# Shaping a nanobody against an AMP-binding enzyme C-terminal domain

The target is an AMP-binding enzyme C-terminal domain-containing protein from Actinomycetota.

Target sequence: MYIRGGYNVYPIEVENHLGQHELVDRVAVTGSAAPVLGEIGVAFVVPADAANPPTLEQLRAWCNERLASYKAPDALVLLDELPLTAMSKIDKRALAPAAAEAEKAWER

Starting nanobody, numbered sequentially along the chain: EVQLVESGGGLVQAGGSLGLSCSASGLIFSFYIMGWYRQAPGKQREFVARIFPSGTTVYADTVKGRFTISRDNAKNTVYLQMNSLKPEDTAVYYCSSYIVVPLDYWGQGTLVTVSS

This is the structural model for those sequences.
């Protein structure tokens, strides 16, 4: 859970919905600290086809079809694989430095 | 400030080879997808090659088998080795980087001319 502009956002809800998009193979969502909003949503996406990745606009529109607008991710980071723990679960701690870098780029 | 600086462009004969490089500063290079695009006179900018932080590569069909993208994270540099060059490869080649889509950083470009 992260808090965006005073609203609770649950990554699993956003991940489940984004994962249904035809251009998305795998996804992880995490909050990153940001000015004004407190936190923003960062989506880490492994595209279904590396030659035809989704855009942030496509994924935000996909979220807006079923989710409240504040739940749509603010930034998109494309990866060719997600980092895994020894138990084969997504290692969100390994994503934190990239989430912080994505937030800095989003502020610009 | 992010800066991308291309080098290695020039005049080369058809069938020849040329290596381009792009030096990056002002970013944590190991997190960024690096890419090459090109723009021929009177045409739209087109994708050439992309390399992920992990080393995974993607190529446009028009260059596959002839061009090789690589990166050196210790030197903050991405490379494009161009072999079997054709006159239609003549273009300004641009280095790009991104982590947050659609926010892209672009170099100023380096001209490659392939003469018959």
């Amino acid at each position: 859970m992260y808090i965006r502009g005073g609203y609770n956002v649950y990554p699993i809800e956003v991940e489940n919905h984004l994962g249904q998009h035809e251009l998305v193979d795998r996804v992880a969502v995490t909050g990153s600290a940001a000015p004004v909003l407190g936190e923003i949503g960062v989506a880490f996406v492994v595209p279904a086809d590396a030659a035809n990745p989704p855009t942030l606009e496509q994924l935000r529109a996909w979220c807006n079809e079923r989710l409240a607008s504040y739940k749509a991710p603010d930034a998109l980071v494309l990866l060719d694989e997600l980092p895994l723990t020894a138990m084969s679960k997504i290692d969100k701690r390994a994503l934190a430095p990239a989430a912080a870098e994505a937030e800095k780029a989003w502020e610009r | 400030e992010v800066q991308l600086v291309e080098s290695g462009g020039g005049l080369v004969q058809a069938g020849g080879s040329l290596g381009l490089s792009c030096s990056a500063s002002g970013l944590i290079f190991s997190f960024y997808i690096m890419g090459w695009y090109r723009q021929a006179p009177g045409k739209q900018r087109e994708f050439v090659a992309r390399i992920f932080p992990s080393g995974t590569t993607v190529y446009a069909d028009t260059v596959k088998g002839r061009f090789t993208i690589s990166r050196d994270n210790a030197k903050n540099t991405v490379y494009l080795q161009m072999n079997s060059l054709k006159p239609e490869d003549t273009a300004v080649y641009y280095c790009s980087s991104y982590i947050v889509v659609p926010l892209d950083y672009w170099g100023q470009g380096t001209l490659v001319t392939v003469s018959s």

All structures and binding outcomes here are computational predictions, and none has been measured.

## Trial 1: Phe31Ser

Each replacement is made in the parent, the best design so far, which at first is the starting nanobody. Its CDR1 residue Phe31 rests against Pro97 in a target helix. The Phe31Ser variant is predicted to be a weaker binder than the parent. It has no reliable modelled pose, but serine probably offers too little nonpolar surface to cover the proline.

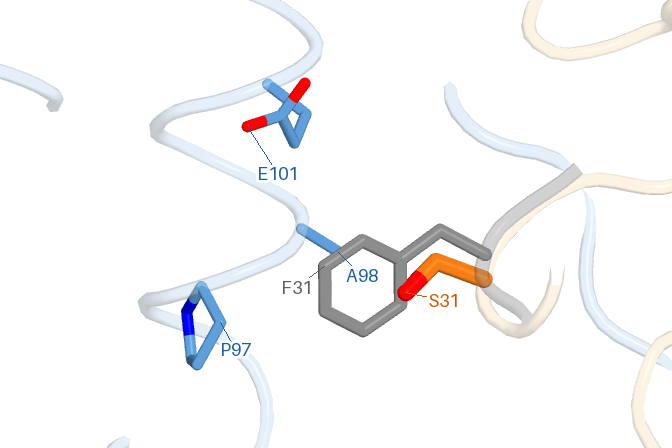
Phe31Ser near target Pro97, Ala98 and Glu101, with the old side chain gray, the new one orange and target residues blue. Only one of the repeated predictions is pictured each time, with dashes for its possible hydrogen bonds; some don't hold up in repeat predictions, and the text doesn't count them.

## Trial 2: Val100Leu

Val100 in CDR3 fits against three target alanines: Ala75 on a strand, and Ala102 and Ala105 on a helix. The modelled interface after Val100Leu is less stable. No dependable pose emerges, though leucine's extra length may crowd this spot.

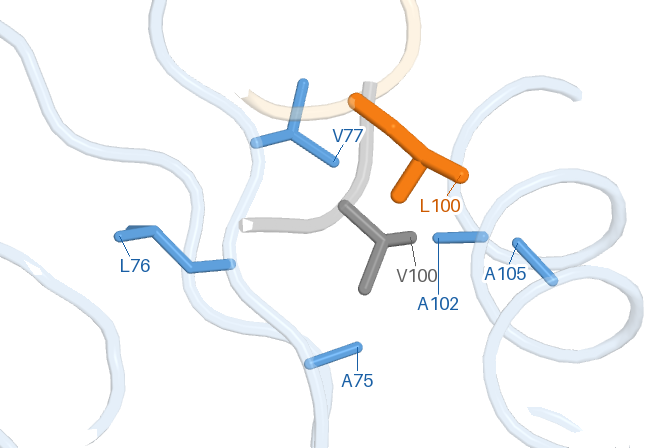
Val100Leu with target Ala75, Leu76, Val77, Ala102 and Ala105.

## Trial 3: Thr56Ser

Thr56 in CDR2 touches and hydrogen-bonds to Asp80 in a target loop. With Thr56Ser in place, the binder appears to match the parent in predicted binding, and the parent is retained. The new contacts are uncertain, but serine keeps a hydroxyl, which may matter more than threonine's methyl group.

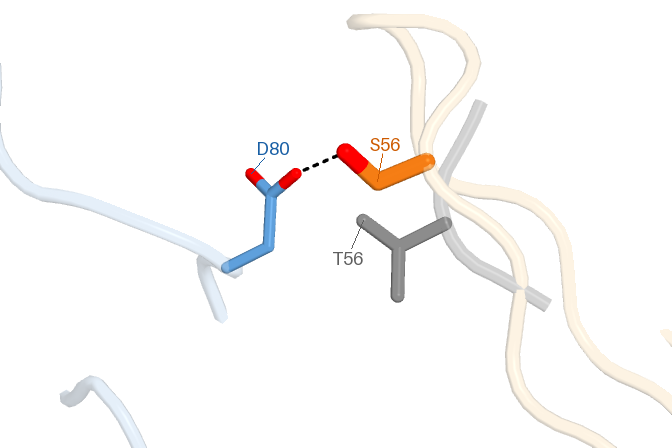
Thr56Ser beside target Asp80.

## Trial 4: Val100Phe

Phenylalanine now replaces binder Val100, which contacts target Ala75, Ala102 and Ala105. For the binder carrying Val100Phe, computed association is disfavored relative to the parent. The complex cannot be modelled with confidence. As with leucine, the side chain is plausibly too large.

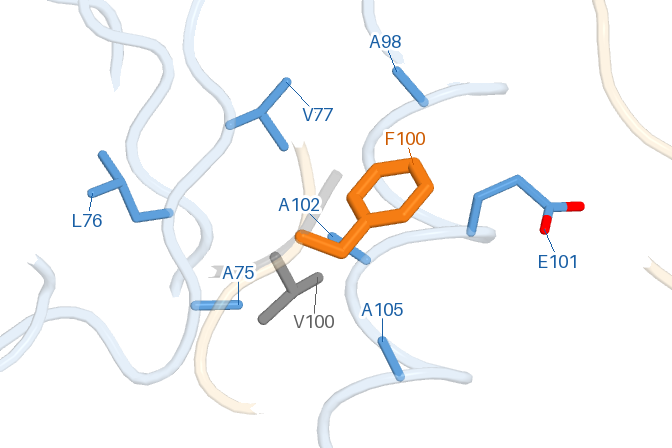
Val100Phe among target Ala75, Leu76, Val77, Ala102 and Ala105.

## Trial 5: Pro102Val

Pro102 in CDR3 only grazes target Leu56. Pro102Val is expected to weaken binding. The variant's placement is uncertain, and so faint a contact does not explain the loss. Valine may alter the loop's preferred shape.

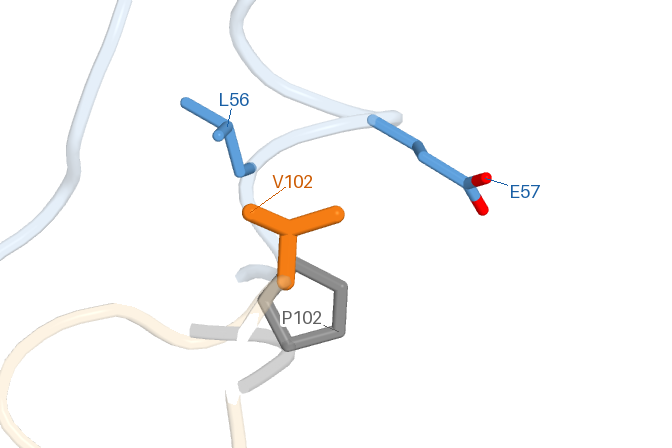
Pro102Val near target Leu56 and Glu57.

## Trial 6: Phe31Arg

Arginine replaces binder Phe31, the ring that lies against target Pro97. Where Phe31Arg is made, predicted affinity slips. No trustworthy pose shows whether arginine reaches the nearby target Glu101. A flexible, charged chain seems a poor substitute for the flat, nonpolar ring.

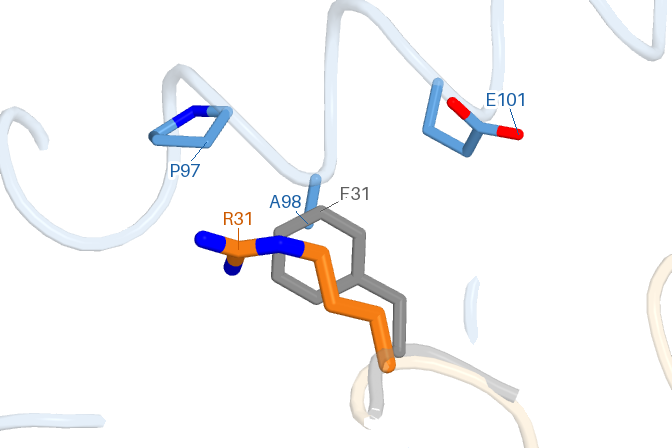
Phe31Arg, laid onto the parent's pose, with target Pro97, Ala98 and Glu101.

## Trial 7: Phe52Gly

Phe52 in CDR2 spans target Ala50, Leu79 and Asp80. The Phe52Gly variant, set against the parent, is computed to be a weaker binder. Its pose is unresolved, but deleting the side chain probably leaves a gap where one ring joined separate stretches of the target.

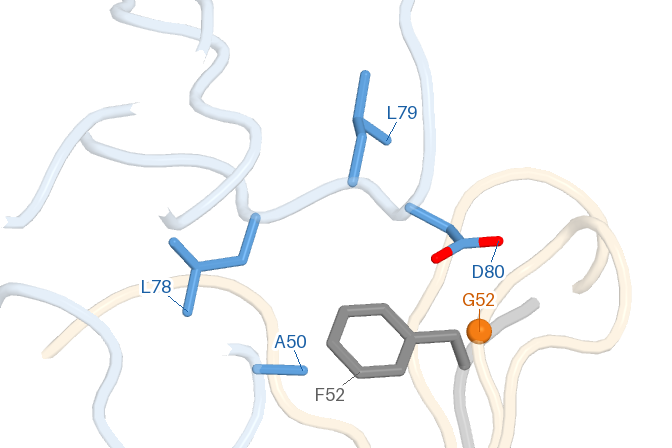
Phe52Gly with target Ala50, Leu78, Leu79 and Asp80.

## Trial 8: Ser54Gly

Ser54 in CDR2 hydrogen-bonds to target Asp80. After Ser54Gly, the interface is predicted to be far more stable, and this variant becomes the parent.

The backbones of binder Gly54, Gly55 and Thr56 now all hydrogen-bond to Asp80. Binder Phe52 gains contact with target Pro47, while binder Arg50 loses its hydrogen bond to the backbone of target Ala50. Glycine allows backbone angles that other residues resist, so it likely lets the turn close around the carboxylate, trading one side-chain bond for several backbone bonds.

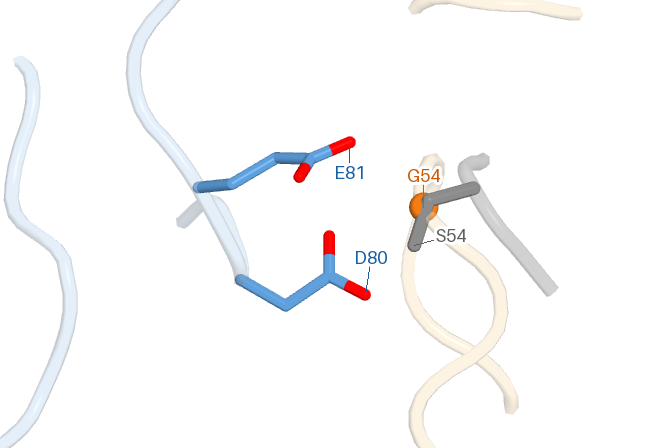
Ser54Gly beside target Asp80 and Glu81.

## Trial 9: Phe31Leu

In the new parent, binder Phe31 covers target Pro97 and Ala98. With Phe31Leu in place, the binder is predicted to underperform the parent. Leucine keeps Ala98, which binder Ile99 now also touches, but loses Pro97. Together with serine and arginine, this suggests that the site needs the broad aromatic face, and that hydrophobicity alone is insufficient.

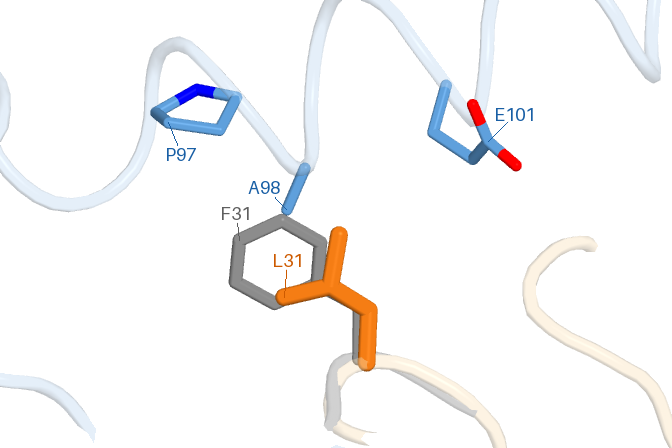
Phe31Leu with target Pro97, Ala98 and Glu101.

## Trial 10: Val58Arg

Val58 in CDR2 sits against Ala50 and Ala51 in a target loop. For the binder carrying Val58Arg, modelled association is strongly disfavored relative to the parent. No convincing pose is found. Two alanine methyl groups suit a compact nonpolar partner and probably accommodate a long, charged one badly.

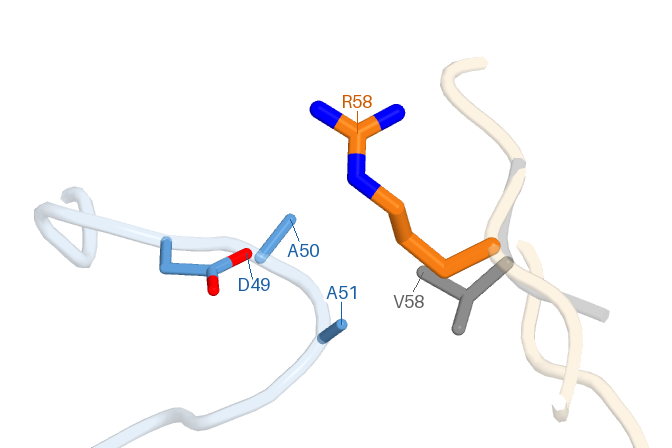
Val58Arg near target Asp49, Ala50 and Ala51.

## Trial 11: Val100Tyr

Binder Val100 contacts target Ala102 and Ala105 in the current parent. Val100Tyr is expected to weaken binding.

Tyrosine leaves those alanines and lies against target Thr55, Leu76 and Leu78. Its neighbor, binder Val101, loses both a backbone-to-backbone hydrogen bond with Leu76 and contact with Leu78. Like leucine and phenylalanine, tyrosine appears too big for valine's place, and here it seems to pull CDR3 off the target strand.

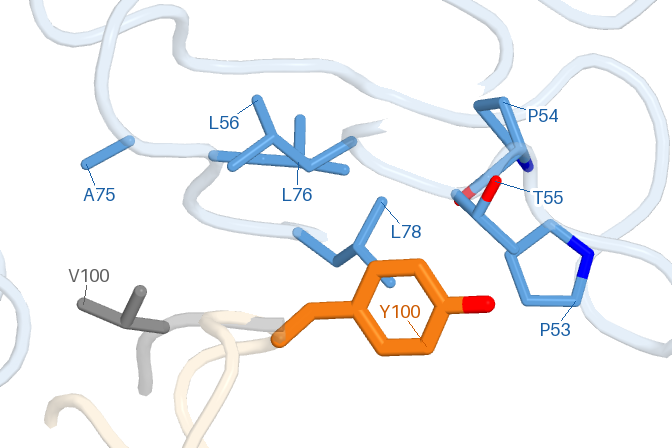
Val100Tyr with target Thr55, Leu56, Ala75, Leu76 and Leu78.

## Trial 12: Gly55Arg

Gly55 in CDR2 hydrogen-bonds to target Asp80 through its backbone. Where Gly55Arg is made, predicted affinity is preserved, and the parent stays. Arginine keeps the backbone bond but adds no side-chain contact, while binder Phe52 loses target Pro47. The position probably tolerates the change because its main chain does the work.

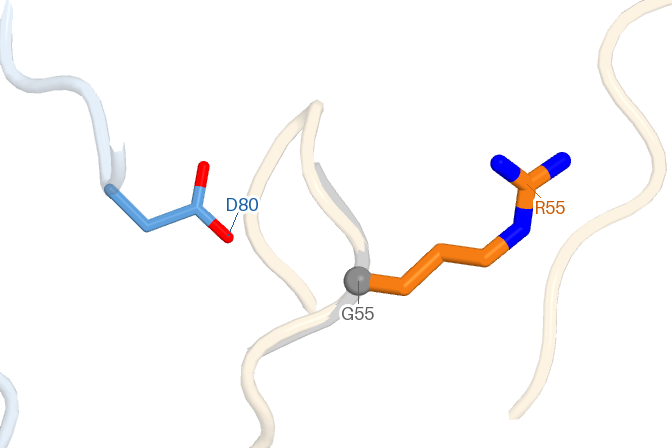
Gly55Arg beside target Asp80.

## Trial 13: Ile28Asn

Ile28 in CDR1 leans on Glu101 in the target helix and makes a backbone hydrogen bond to it. The Ile28Asn variant is predicted to be a much weaker binder than the parent.

Asparagine hardly reaches Glu101, and binder Val101 loses its bond to target Leu76 and its contact with Leu78. Glutamate has a nonpolar stem as well as a charged tip. Isoleucine may cover that stem and steady the binder in a way that polar asparagine cannot.

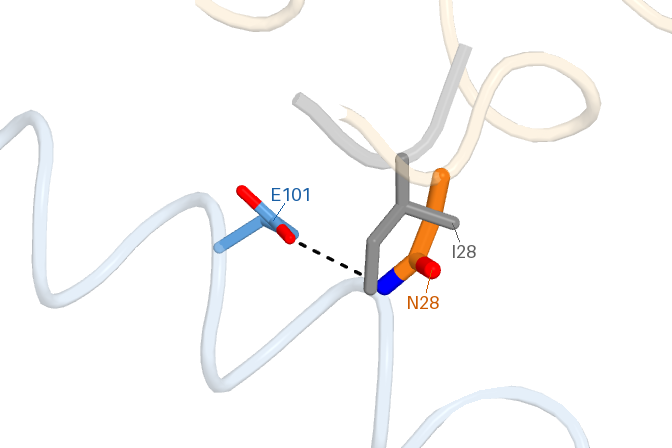
Ile28Asn beside target Glu101.

## Trial 14: Gly54Ile

Binder Gly54 makes a backbone hydrogen bond to target Asp80. The computed interface after Gly54Ile is far less stable.

Isoleucine keeps that bond and touches target Asp80 and Glu81. Binder Ile28, Pro53 and Tyr98 gain contacts with target Pro97, Leu79 and Leu78, respectively, but binder Phe52 and Val101 both lose Leu78. A branched side chain probably strains the turn and shifts the binder. Glycine thus fares better than either serine or isoleucine, and added contacts need not mean a better fit.

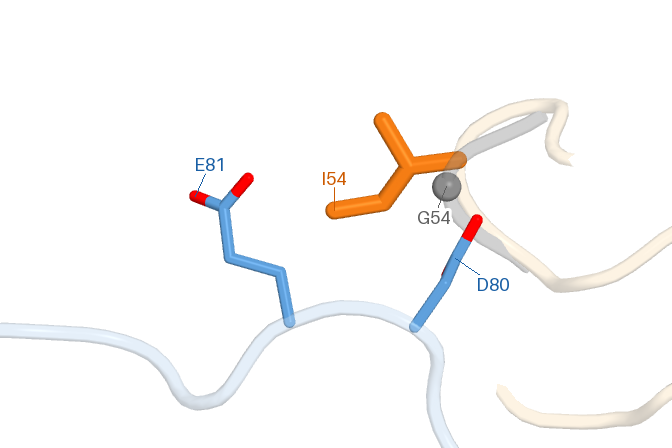
Gly54Ile with target Asp80 and Glu81.

## Trial 15: Ile99Leu

Ile99 in CDR3 bridges Val77 on the target strand and Glu101 and Ala102 on the helix. With Ile99Leu in place, the binder appears to underperform the parent in predicted binding. Leucine touches the same three residues, so the contacts do not explain the result. Isoleucine's branching nearer the backbone may give a closer fit.

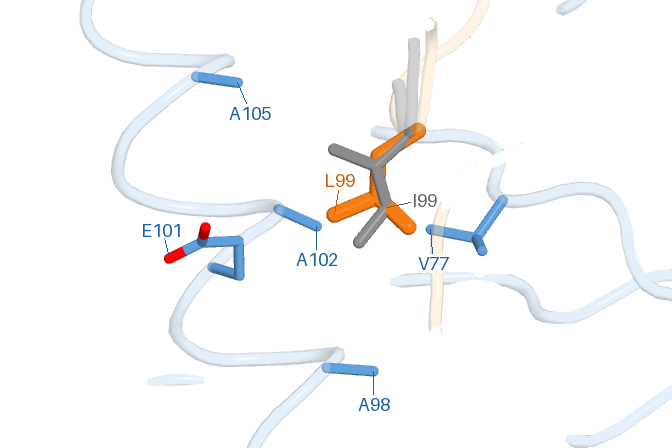
Ile99Leu among target Val77, Ala98, Glu101, Ala102 and Ala105.

## Trial 16: Arg50Leu

Arg50 in CDR2 only brushes target Ala50 in this parent. For the binder carrying Arg50Leu, predicted association is heavily disfavored relative to the parent. Leucine makes no lasting target contact, and binder Val101 again loses its hold on target Leu76 and Leu78. Arginine's direct contact seems too slight to account for this, so it may support the binding loops indirectly.

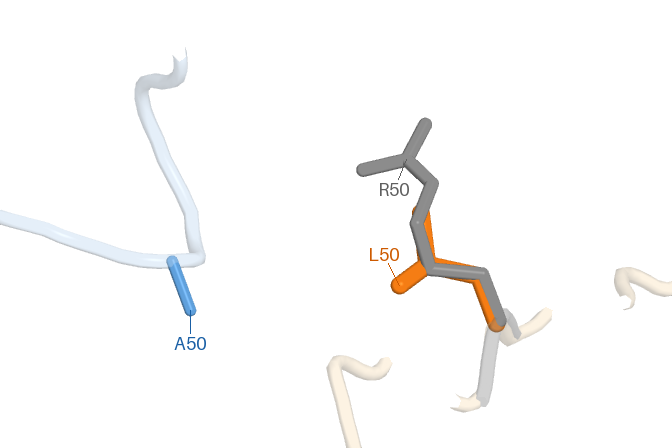
Arg50Leu near target Ala50.

## Trial 17: Pro102Asp

Binder Pro102 has no persistent target contact in the current parent. Pro102Asp is expected to improve binding, and this variant becomes the parent.

Aspartate makes no lasting contact either, but the backbones of binder Leu103 and Asp104 gain hydrogen bonds to target Arg108. The benefit is probably a change in loop shape, perhaps helped by negative charge. Valine here lowered predicted binding in the earlier parent, so simply removing proline seems insufficient.

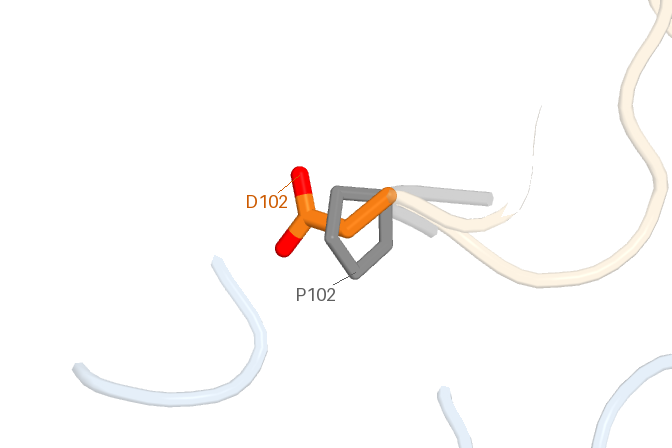
Pro102Asp, with no target residue close enough to be drawn.

## The resulting design

The best design carries Ser54Gly and Pro102Asp. It is predicted to bind far better than the starting nanobody, and its interface is modelled with confidence.

Final sequence: EVQLVESGGGLVQAGGSLGLSCSASGLIFSFYIMGWYRQAPGKQREFVARIFPGGTTVYADTVKGRFTISRDNAKNTVYLQMNSLKPEDTAVYYCSSYIVVDLDYWGQGTLVTVSS

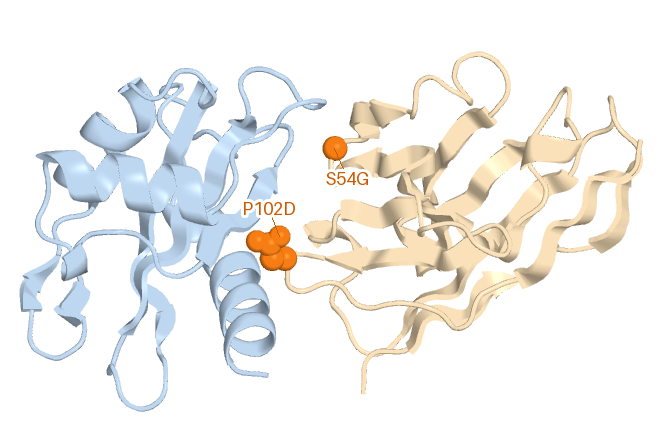
The whole final complex, with the target pale blue, the binder pale orange and the side chains that differ from the start as orange spheres.

## What this target wants from a binder

The predictions favor closely fitted nonpolar side chains along the target's strand and helix. On the binder, that means isoleucine at 28 against Glu101, phenylalanine at 31 over Pro97 and Ala98, isoleucine at 99 beside Val77, and compact valine at 100 against Ala75 and Ala102. Binder Phe52 and Val58 cover the region around target Ala50. Binder Val101 pairs with the backbone of target Leu76 and touches Leu78, and several unfavorable replacements elsewhere disturb it.

The favored polar contacts rely largely on the binder's backbone. Glycine at 54 appears to let CDR2 surround target Asp80, while arginine at 55 and serine at 56 are each tolerated. Aspartate at 102 seems to help CDR3 engage target Arg108. Binder Tyr32 and Tyr105, never varied, add hydrogen bonds to target Glu101 and Arg108, respectively.

The predictions argue against enlarging binder position 100, adding a side chain at 54, removing the rings at 31 or 52, or placing asparagine at 28, arginine at 58, leucine at 99 or valine at 102. They also favor keeping binder Arg50, although it scarcely touches the target.